# Designing an antibody against ribonuclease P protein component 2

This site posed a mixed chemical problem: acidic residues and arginines lay close together, while a greasy C-terminal tail offered a very different surface. The target was ribonuclease P protein component 2 from a Candidatus Bathyarchaeota archaeon, and the binder was an antibody Fv. All structures and effects on binding were computed, and none was tested experimentally.

Target: MPKPAGNNRKKPEKTKPRLHSPRCLPSQERKRLPQRIRRRYIAVKIDGNHPFNGKTLQDAVWNNMLRLFGEYGASQAELFLVEYDPERQQAIFCCSHKSLDLVKASIVATTKIGEEKTAIHILRVSGTLKSLRRKIQTIFL

Starting design: VH: QVQLQESGPGLVKPSETLSLTCAVSGYSIEDIYALGWIRQPPGKGLEWIGSIYDSGTTYYNPSLKSRVTISVDTSKNQFSLKLSSVTAADTAVYYCAGITGVLPRGQNWGQGTLVTVSS VL: QSVLTQPPSVSAAPGQKVTISCSGSSSNIGSHHVSWYQQLPGTAPKRLIYDNKYRSSGIPDRFSGSKSGTSATLGITGLQTGDEADYYCGTDDSSGNVVFGGGTKLEIK

In silico complex, binder last:
């Protein structure tokens, strides 16, 4: 992925879904990836005074990954924002299991987004969304 | 863009079984954390009927538990309600609802369907 | 005998504010998170507030929620005629049941 340098870039990202990340959902993973590709799910807490939209949050982590590990490292991670709650300041990212350390480093390297002082704290890492759901204790209806 | 839609007969005779289906679109039911049924008799409040979680764990309202079954059909992307031995007291608008994610922000309700129990 | 107690109705003029109370016990509101639902006439309920105080997507900040002890409160400021609806609180209990309040009708006069 090229470094963001200007306003006229129009090329679609090959691995960056626009809505929901079907590649990270269990139903899509079973259809496409029988054995060798495993995912990790990272629950985070955003510590800052300014709620961001999901694109801004994902781009901040993505740009840190480009800066720290280059385009090849970033493209191999298959980073996606699975869920985001700006009111609670919580999010779920997913990535390939082989890139977990790169993604964690990119997340914790965040000290600001735009001009806003922002820290992102990793709450839990899991190999399944079901395990994360249990730990977050989502209230029914 | 997740959508839930109830369907089933609008009229059910006393002593028979009320059977409703909730169709899920825009999302795979396998990825939904929890699904439930809520009803509302005309002019009255909301009453929870039961819920089923992605673990398979099911909870039923104790007042209805002996008569209610909730089940999921993943191949049809649907889940269902069966309520046996109905009486006029079971006349209500029936809603399905779901929790579509890990975080509590994602909740969706169907539009509701009226079921009348009458001879 | 609703498990959670709400006033049957409240009323206020446009532009004013109201609060709607929801009273429970240590086994429900005291130990679990509260949600608030708006039901406009002829429509399905819509969740306004989840996890005691957070607004659902698209809900304006004139809606607020809070919880103290075994009670919860929905606050609505800057009342508009479109706010005329039934309002329900809901929560879990310690047995895994979902319980609702009896509902409060908000009239805008």
């Amino acid at each position: 992925m090229p470094k963001p340098a200007g306003n006229n870039r129009k090329k679609p990202e090959k691995t960056k879904p626009r809505l929901h990340s079907p590649r990270c959902l269990p139903s899509q993973e079973r259809k496409r990836l029988p054995q060798r590709i495993r995912r990790r799910y990272i629950a985070v807490k955003i510590d800052g005074n300014h709620p961001f939209n999901g694109k801004t949050l994902q781009d901040a982590v993505w740009n840190n990954m480009l800066r720290l590990f280059g385009e090849y490292g970033a493209s191999q991670a298959e980073l996606f924002l699975v869920e985001y709650d700006p009111e609670r300041q919580q999010a779920i990212f997913c990535c390939s299991h082989k890139s977990l350390d790169l993604v964690k480093a990119s997340i914790v390297a965040t000290t600001k987004i735009g001009e806003e002082k922002t820290a992102i704290h990793i709450l839990r890492v899991s190999g399944t969304l079901k395990s994360l759901r249990r730990k977050i204790q989502t209230i029914f209806l | 863009q997740v959508q839930l839609q109830e369907s089933g007969p609008g009229l059910v005779k006393p002593s028979e079984t009320l059977s409703l289906t909730c169709a899920v679109s825009g999302y795979s039911i396998e990825d939904i954390y929890a699904l439930g049924w809520i009803r509302q008799p005309p002019g009255k409040g909301l009453e929870w009927i039961g819920s089923i979680y992605d673990s398979g764990t099911t909870y039923y309202n104790p007042s209805l538990k002996s008569r209610v079954t909730i089940s999921v059909d993943t191949s049809k992307n649907q889940f269902s309600l069966k309520l046996s031995s109905v009486t006029a007291a079971d006349t209500a608008v029936y809603y399905c609802a779901g929790i579509t994610g890990v975080l509590p922000r994602g909740q969706n309700w169907g539009q509701g369907t009226l079921v009348t129990v009458s001879s | 005998q609703s498990v959670l107690t709400q006033p049957p109705s409240v009323s206020a003029a446009p532009g004013q504010k109201v609060t709607i109370s929801c009273s429970g016990s240590s086994s429900n509101i005291g130990s679990h998170h509260v949600s608030w639902y708006q039901q406009l006439p002829g429509t399905a309920p819509k969740r306004l507030i989840y996890d005691n105080k957070y607004r659902s997507s698209g809900i304006p900040d004139r809606f607020s929620g809070s919880k103290s002890g075994t009670s919860a409160t929905l606050g609505i400021t800057g009342l508009q005629t479109g706010d005329e609806a039934d309002y329900y609180c809901g929560t879990d209990d310690s047995s895994g049941n979902v319980v609702f309040g009896g509902g409060t009708k908000l009239e805008i006069k």

HC and LC mark the antibody's heavy and light chains, and residues without either label belong to the target. Numbering is sequential along each chain. Each step was made from, and compared with, the baseline, meaning the best design up to that point.

## Step 1: HC R105F

HC Arg105, in CDR-H3, lay against Asp85 and Pro86 and formed a salt bridge with Asp85. With phenylalanine there, the design ranked far lower. No reliable binding pose emerged, but taking away the partner of a carboxylate was a plausible cause.

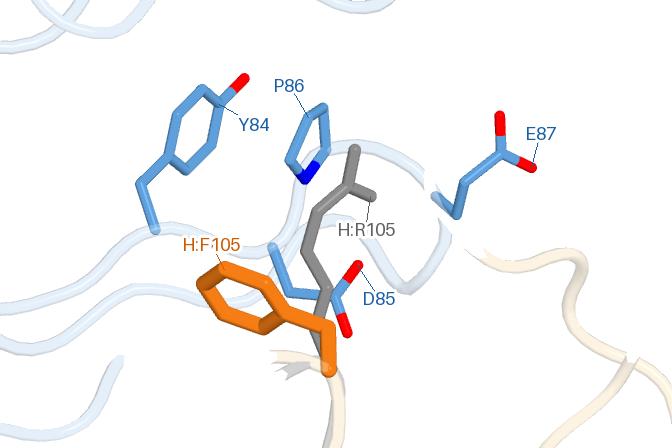
HC R105F near Tyr84, Asp85, Pro86 and Glu87, with the old side chain gray, the new one orange and target residues blue. In every panel, a dashed line is a polar contact in that particular model; a bond that most other predictions lack is treated as absent in the text.

## Step 2: LC D51Y

Tyrosine replaced LC Asp51, a CDR-L2 residue salt-bridged to Arg88. Predicted affinity fell sharply. The variant could not be placed with confidence, so blaming the lost charge pair was only an inference.

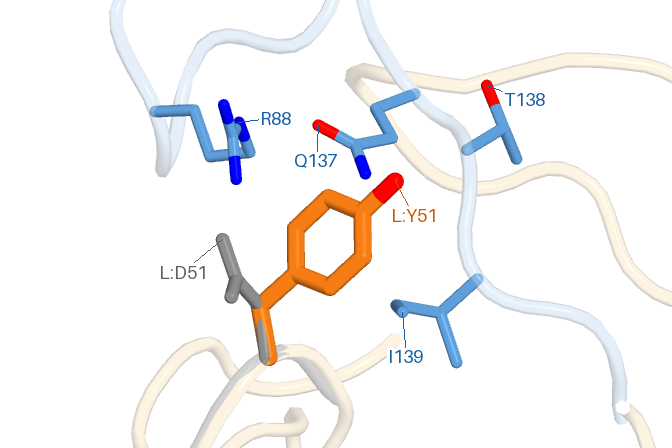
LC D51Y laid onto the earlier design's pose, with Arg88, Gln137, Thr138 and Ile139.

## Step 3: HC A34L

This mutation enlarged HC Ala34, which touched Phe140 from CDR-H1. The design ranked lower. Leucine still met Phe140, and HC Glu30 gained a backbone hydrogen bond to Arg30. Those contacts did not explain the drop, though space beside the ring may have been limited.

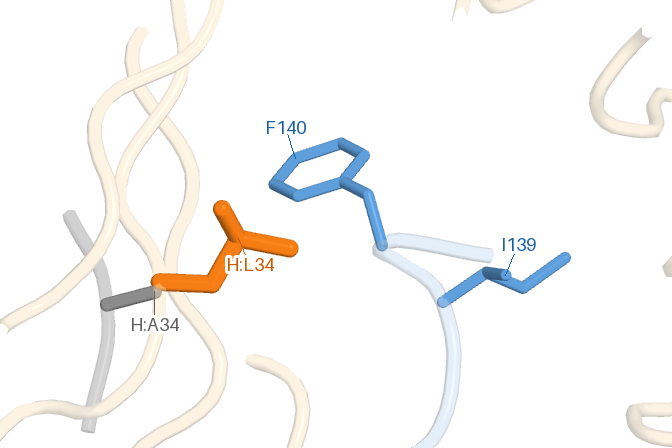
HC A34L beside Ile139 and Phe140.

## Step 4: LC G96K

LC Gly96, in CDR-L3, had no lasting contact with the target and was changed to lysine. Predicted affinity rose, and this became the baseline. Lysine only grazed Thr138, while HC contacts with Ser27, Leu129 and Lys130 disappeared, so the interface offered no clear explanation. Replacing a flexible glycine might have steadied the loop.

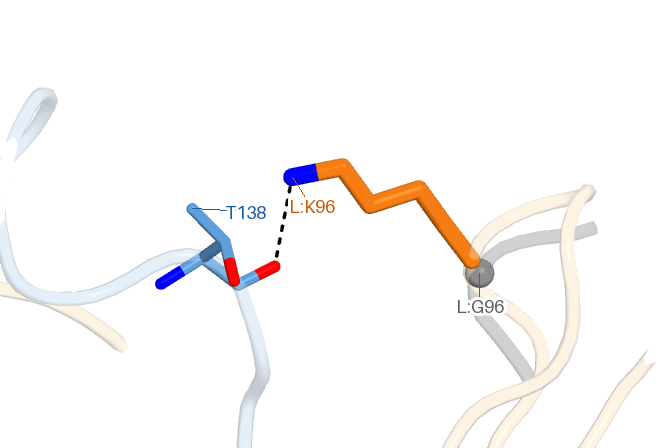
LC G96K near Thr138.

## Step 5: LC Y54R

Arginine took the place of LC Tyr54, a CDR-L2 residue resting against Glu87 and Arg88. The variant ranked far below the baseline, and its pose was uncertain. It probably suffered from losing a flat packing surface, from bringing positive charge toward Arg88, or both.

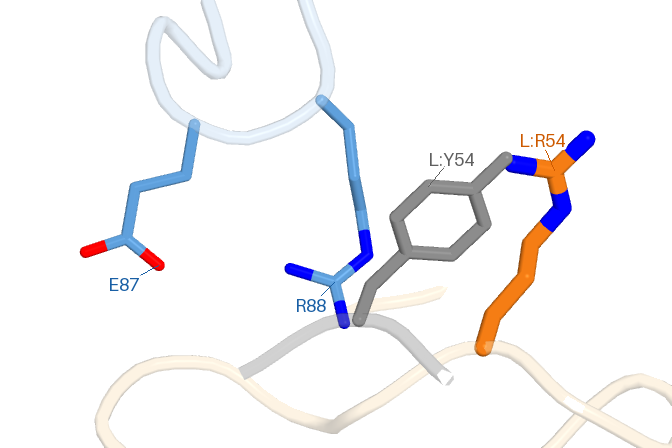
LC Y54R with Glu87 and Arg88.

## Step 6: LC D51F

LC Asp51, the charge partner of Arg88, was changed to phenylalanine. Predicted affinity fell. The ring packed against Arg88, and the HC contacts with Leu129 and Lys130 returned, but this apparently did not make up for the salt bridge.

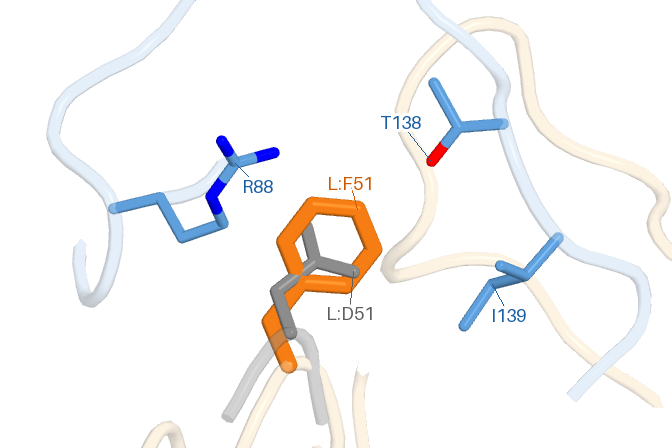
LC D51F with Arg88, Thr138 and Ile139.

## Step 7: HC T100I

HC Thr100 sat in CDR-H3 without consistently touching the target. Isoleucine left the ranking about level and was not kept. It also made no persistent contact, which probably explained the tolerance. Elsewhere, HC Val102 regained Leu129 and HC Gln107 hydrogen-bonded to the Phe140 backbone, without evident benefit.

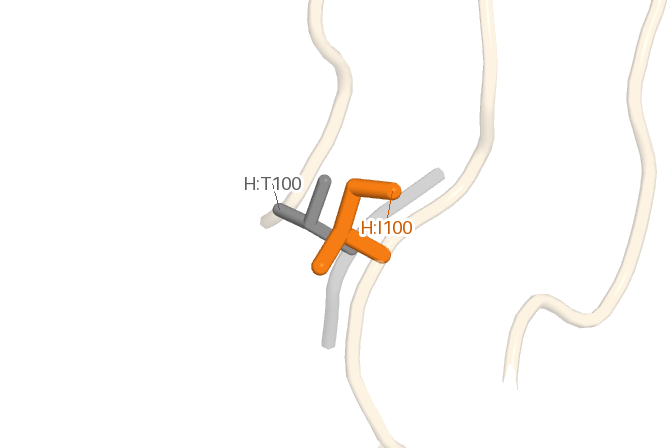
HC T100I, with no target residue close enough to be drawn.

## Step 8: LC K96Y

LC Lys96, which brushed Thr138, was exchanged for tyrosine. Predicted affinity was essentially unchanged, so lysine stayed. Tyrosine found no stable partner on the target. That two such different residues performed alike suggested that the earlier gain came from replacing glycine more than from adding charge.

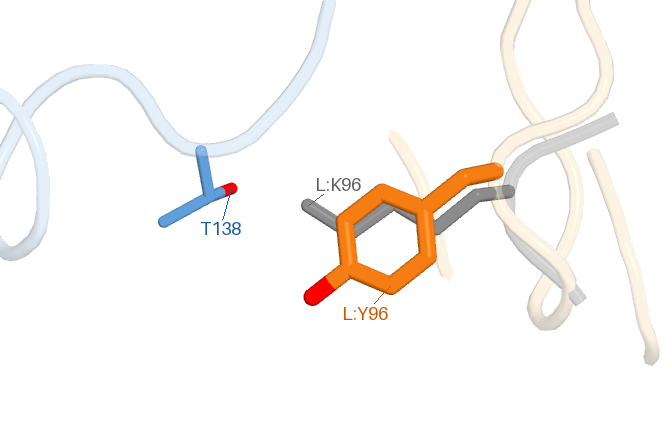
LC K96Y near Thr138.

## Step 9: LC D51R

This mutation reversed the charge of LC Asp51, opposite its salt-bridge partner Arg88. The design ranked lower. The new arginine packed against Arg88, putting like charges close together, and HC Arg105 lost touch with Pro86. Trading attraction for repulsion was the likely cost.

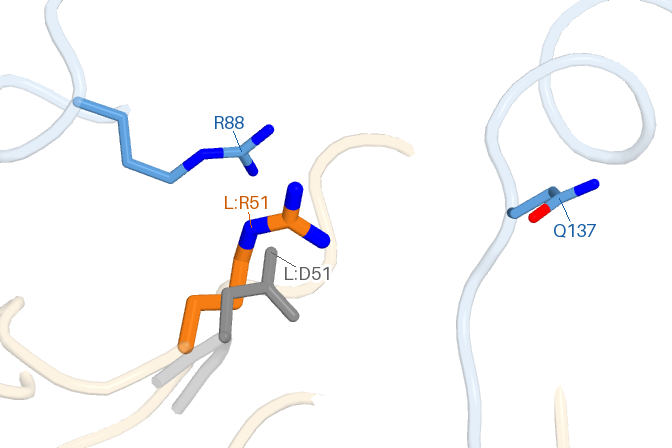
LC D51R with Arg88 and Gln137.

## Step 10: HC G36L/LC D51R

HC Gly36, in CDR-H1, just reached Phe140. It became leucine, while arginine again replaced LC Asp51 opposite Arg88. Predicted affinity fell steeply, and the modeled complex was too uncertain to interpret. Because LC D51R alone had cost less, the leucine seemed to add a penalty of its own in this combination.

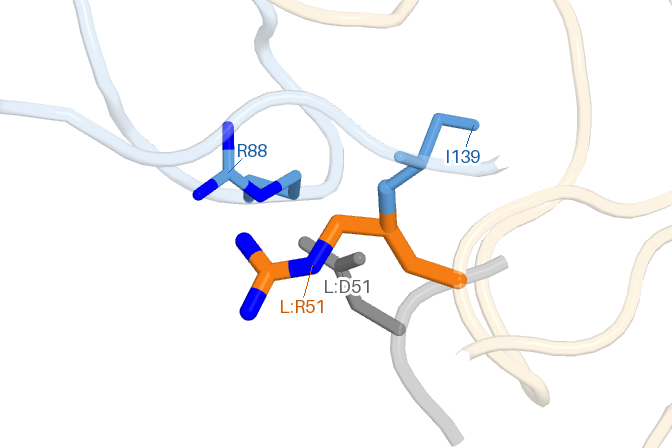
LC D51R from this pair, with Arg88 and Ile139.

## Step 11: HC G36W/LC D51Y

Here tryptophan replaced HC Gly36 at the edge of Phe140, and tyrosine replaced the Arg88 partner LC Asp51. The pair ranked lower than the baseline. Tryptophan reached Leu141, and tyrosine lay against Arg88 with no charge to offer it.

The fall was milder than for LC D51Y alone, hinting that bulk at HC position 36 was not always harmful. The baselines differed, however, so tryptophan's effect was not isolated.

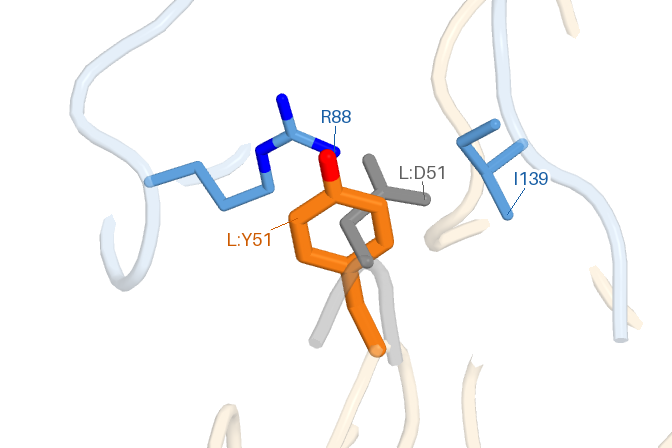
LC D51Y from this pair, with Arg88 and Ile139.

## Step 12: HC D31E/LC D92N

HC Asp31, in CDR-H1, touched Pro26 and hydrogen-bonded through its backbone to Arg133. LC Asp92, in CDR-L3, lay against Ile139. They became glutamate and asparagine, respectively. The design ranked higher, and both mutations entered the baseline.

HC Glu31 kept the same contacts. LC Asn92 retained Ile139 and added a hydrogen bond to the Phe140 backbone, while HC Tyr33 gained contact with Arg134. A neutral amide, able to donate a hydrogen bond, plausibly suited the hydrophobic tail better than a carboxylate, but neither mutation was tried alone.

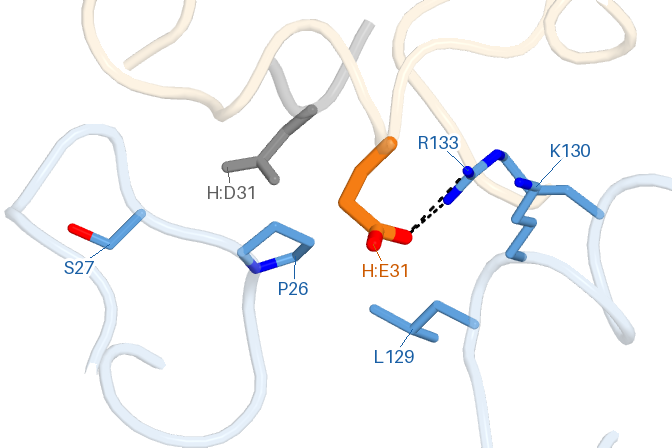
HC D31E with Pro26, Ser27, Leu129, Lys130 and Arg133.

## Step 13: HC E30Q/LC Y50H

HC Glu30, in CDR-H1, formed a salt bridge with Lys31. The framework residue LC Tyr50 hydrogen-bonded to Asp85 and leaned on Arg88. With glutamine and histidine in their respective places, predicted affinity fell a long way.

Glutamine merely skimmed Arg133, and histidine scarcely reached Arg88. LC Asn92 and LC Val98 also lost their contacts with Phe140. The loss of polar links at both positions probably mattered, though their shares could not be separated.

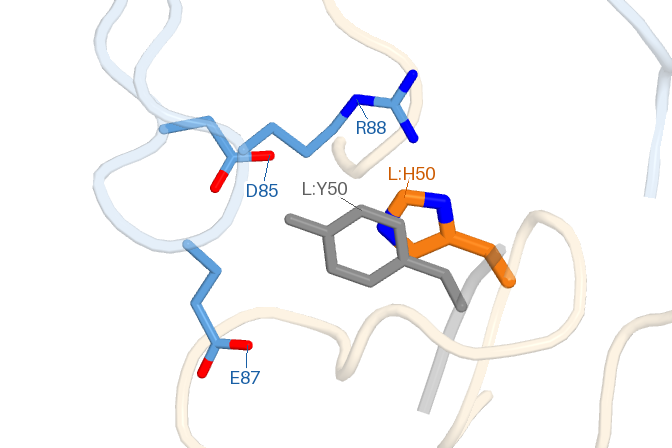
LC Y50H with Asp85, Glu87 and Arg88.

## Step 14: HC Y33Q

HC Tyr33, in CDR-H1, spread across Arg133, Arg134 and Gln137. The glutamine variant ranked lower. It kept Arg133 and Gln137 and hydrogen-bonded to the Thr138 backbone, but lost Arg134. Even with new contacts elsewhere to Pro26 and Phe140, the flexible amide seemed a poor substitute for a broad ring.

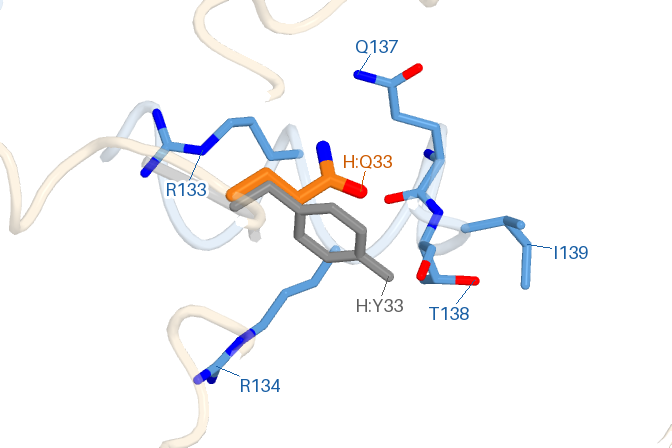
HC Y33Q with Arg133, Arg134, Gln137, Thr138 and Ile139.

## Step 15: LC D51E

LC Asp51, still paired with Arg88, was lengthened by a methylene to glutamate. Predicted affinity rose, and the mutation was kept. Glutamate preserved the salt bridge and also packed against Arg88, while HC Pro104 gained contact with Ile136. The longer acid probably combined the packing seen with other replacements and the negative charge they all lacked.

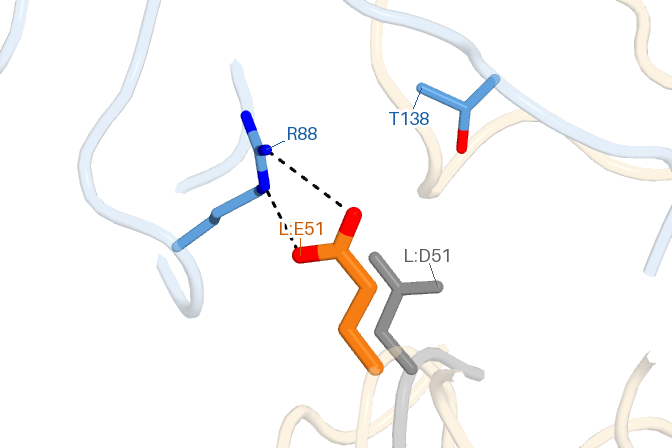
LC D51E with Arg88 and Thr138.

## The resulting design: HC D31E/LC D51E/LC D92N/LC G96K

The design from step 15 was the best overall. It ranked far higher than the start, and its interface was predicted with confidence.

Final design: VH: QVQLQESGPGLVKPSETLSLTCAVSGYSIEEIYALGWIRQPPGKGLEWIGSIYDSGTTYYNPSLKSRVTISVDTSKNQFSLKLSSVTAADTAVYYCAGITGVLPRGQNWGQGTLVTVSS VL: QSVLTQPPSVSAAPGQKVTISCSGSSSNIGSHHVSWYQQLPGTAPKRLIYENKYRSSGIPDRFSGSKSGTSATLGITGLQTGDEADYYCGTNDSSKNVVFGGGTKLEIK

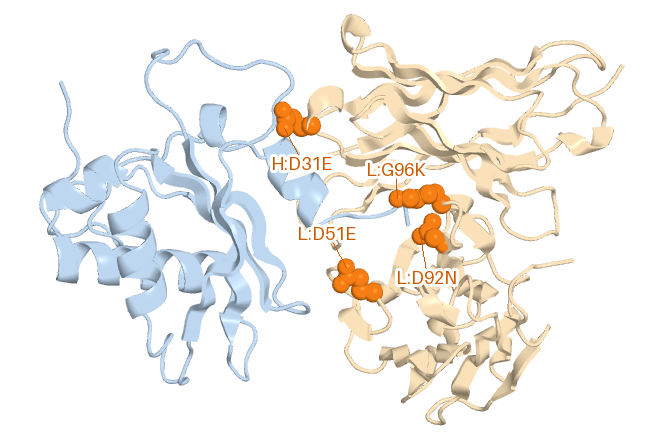
The whole final complex, with the target pale blue, the binder pale orange and side chains that differ from the start as orange spheres.

## What this target wanted from a binder

Around Asp85 through Arg88, the predictions favored matched charge together with packing. LC position 51 did best with an acid, and glutamate ranked above aspartate. LC Tyr54 and HC Arg105 were worth preserving, as was probably LC Tyr50. Nearby, HC Val102 and HC Leu103 supplied hydrophobic packing on Ile92 and backbone hydrogen bonds to Glu83, though neither was varied.

At Arg133 and Arg134, the favored arrangement was the aromatic HC Tyr33 flanked by acids, with HC Glu31 and HC Asp54 forming salt bridges in the final model. The tail from Ile139 to Leu141 sat among largely nonpolar residues, including HC Ala34, HC Tyr53, HC Ile99 and LC Val98, while LC Asn92 bonded to its backbone. At LC position 96, lysine ranked above glycine, and tyrosine did about as well as lysine.

The predictions argued against aromatic or positive residues at LC position 51, leucine at HC position 34, and swapping the rings of HC Tyr33 or LC Tyr54 for flexible polar side chains. Added contacts alone were a poor guide, since several variants gained them and still ranked lower.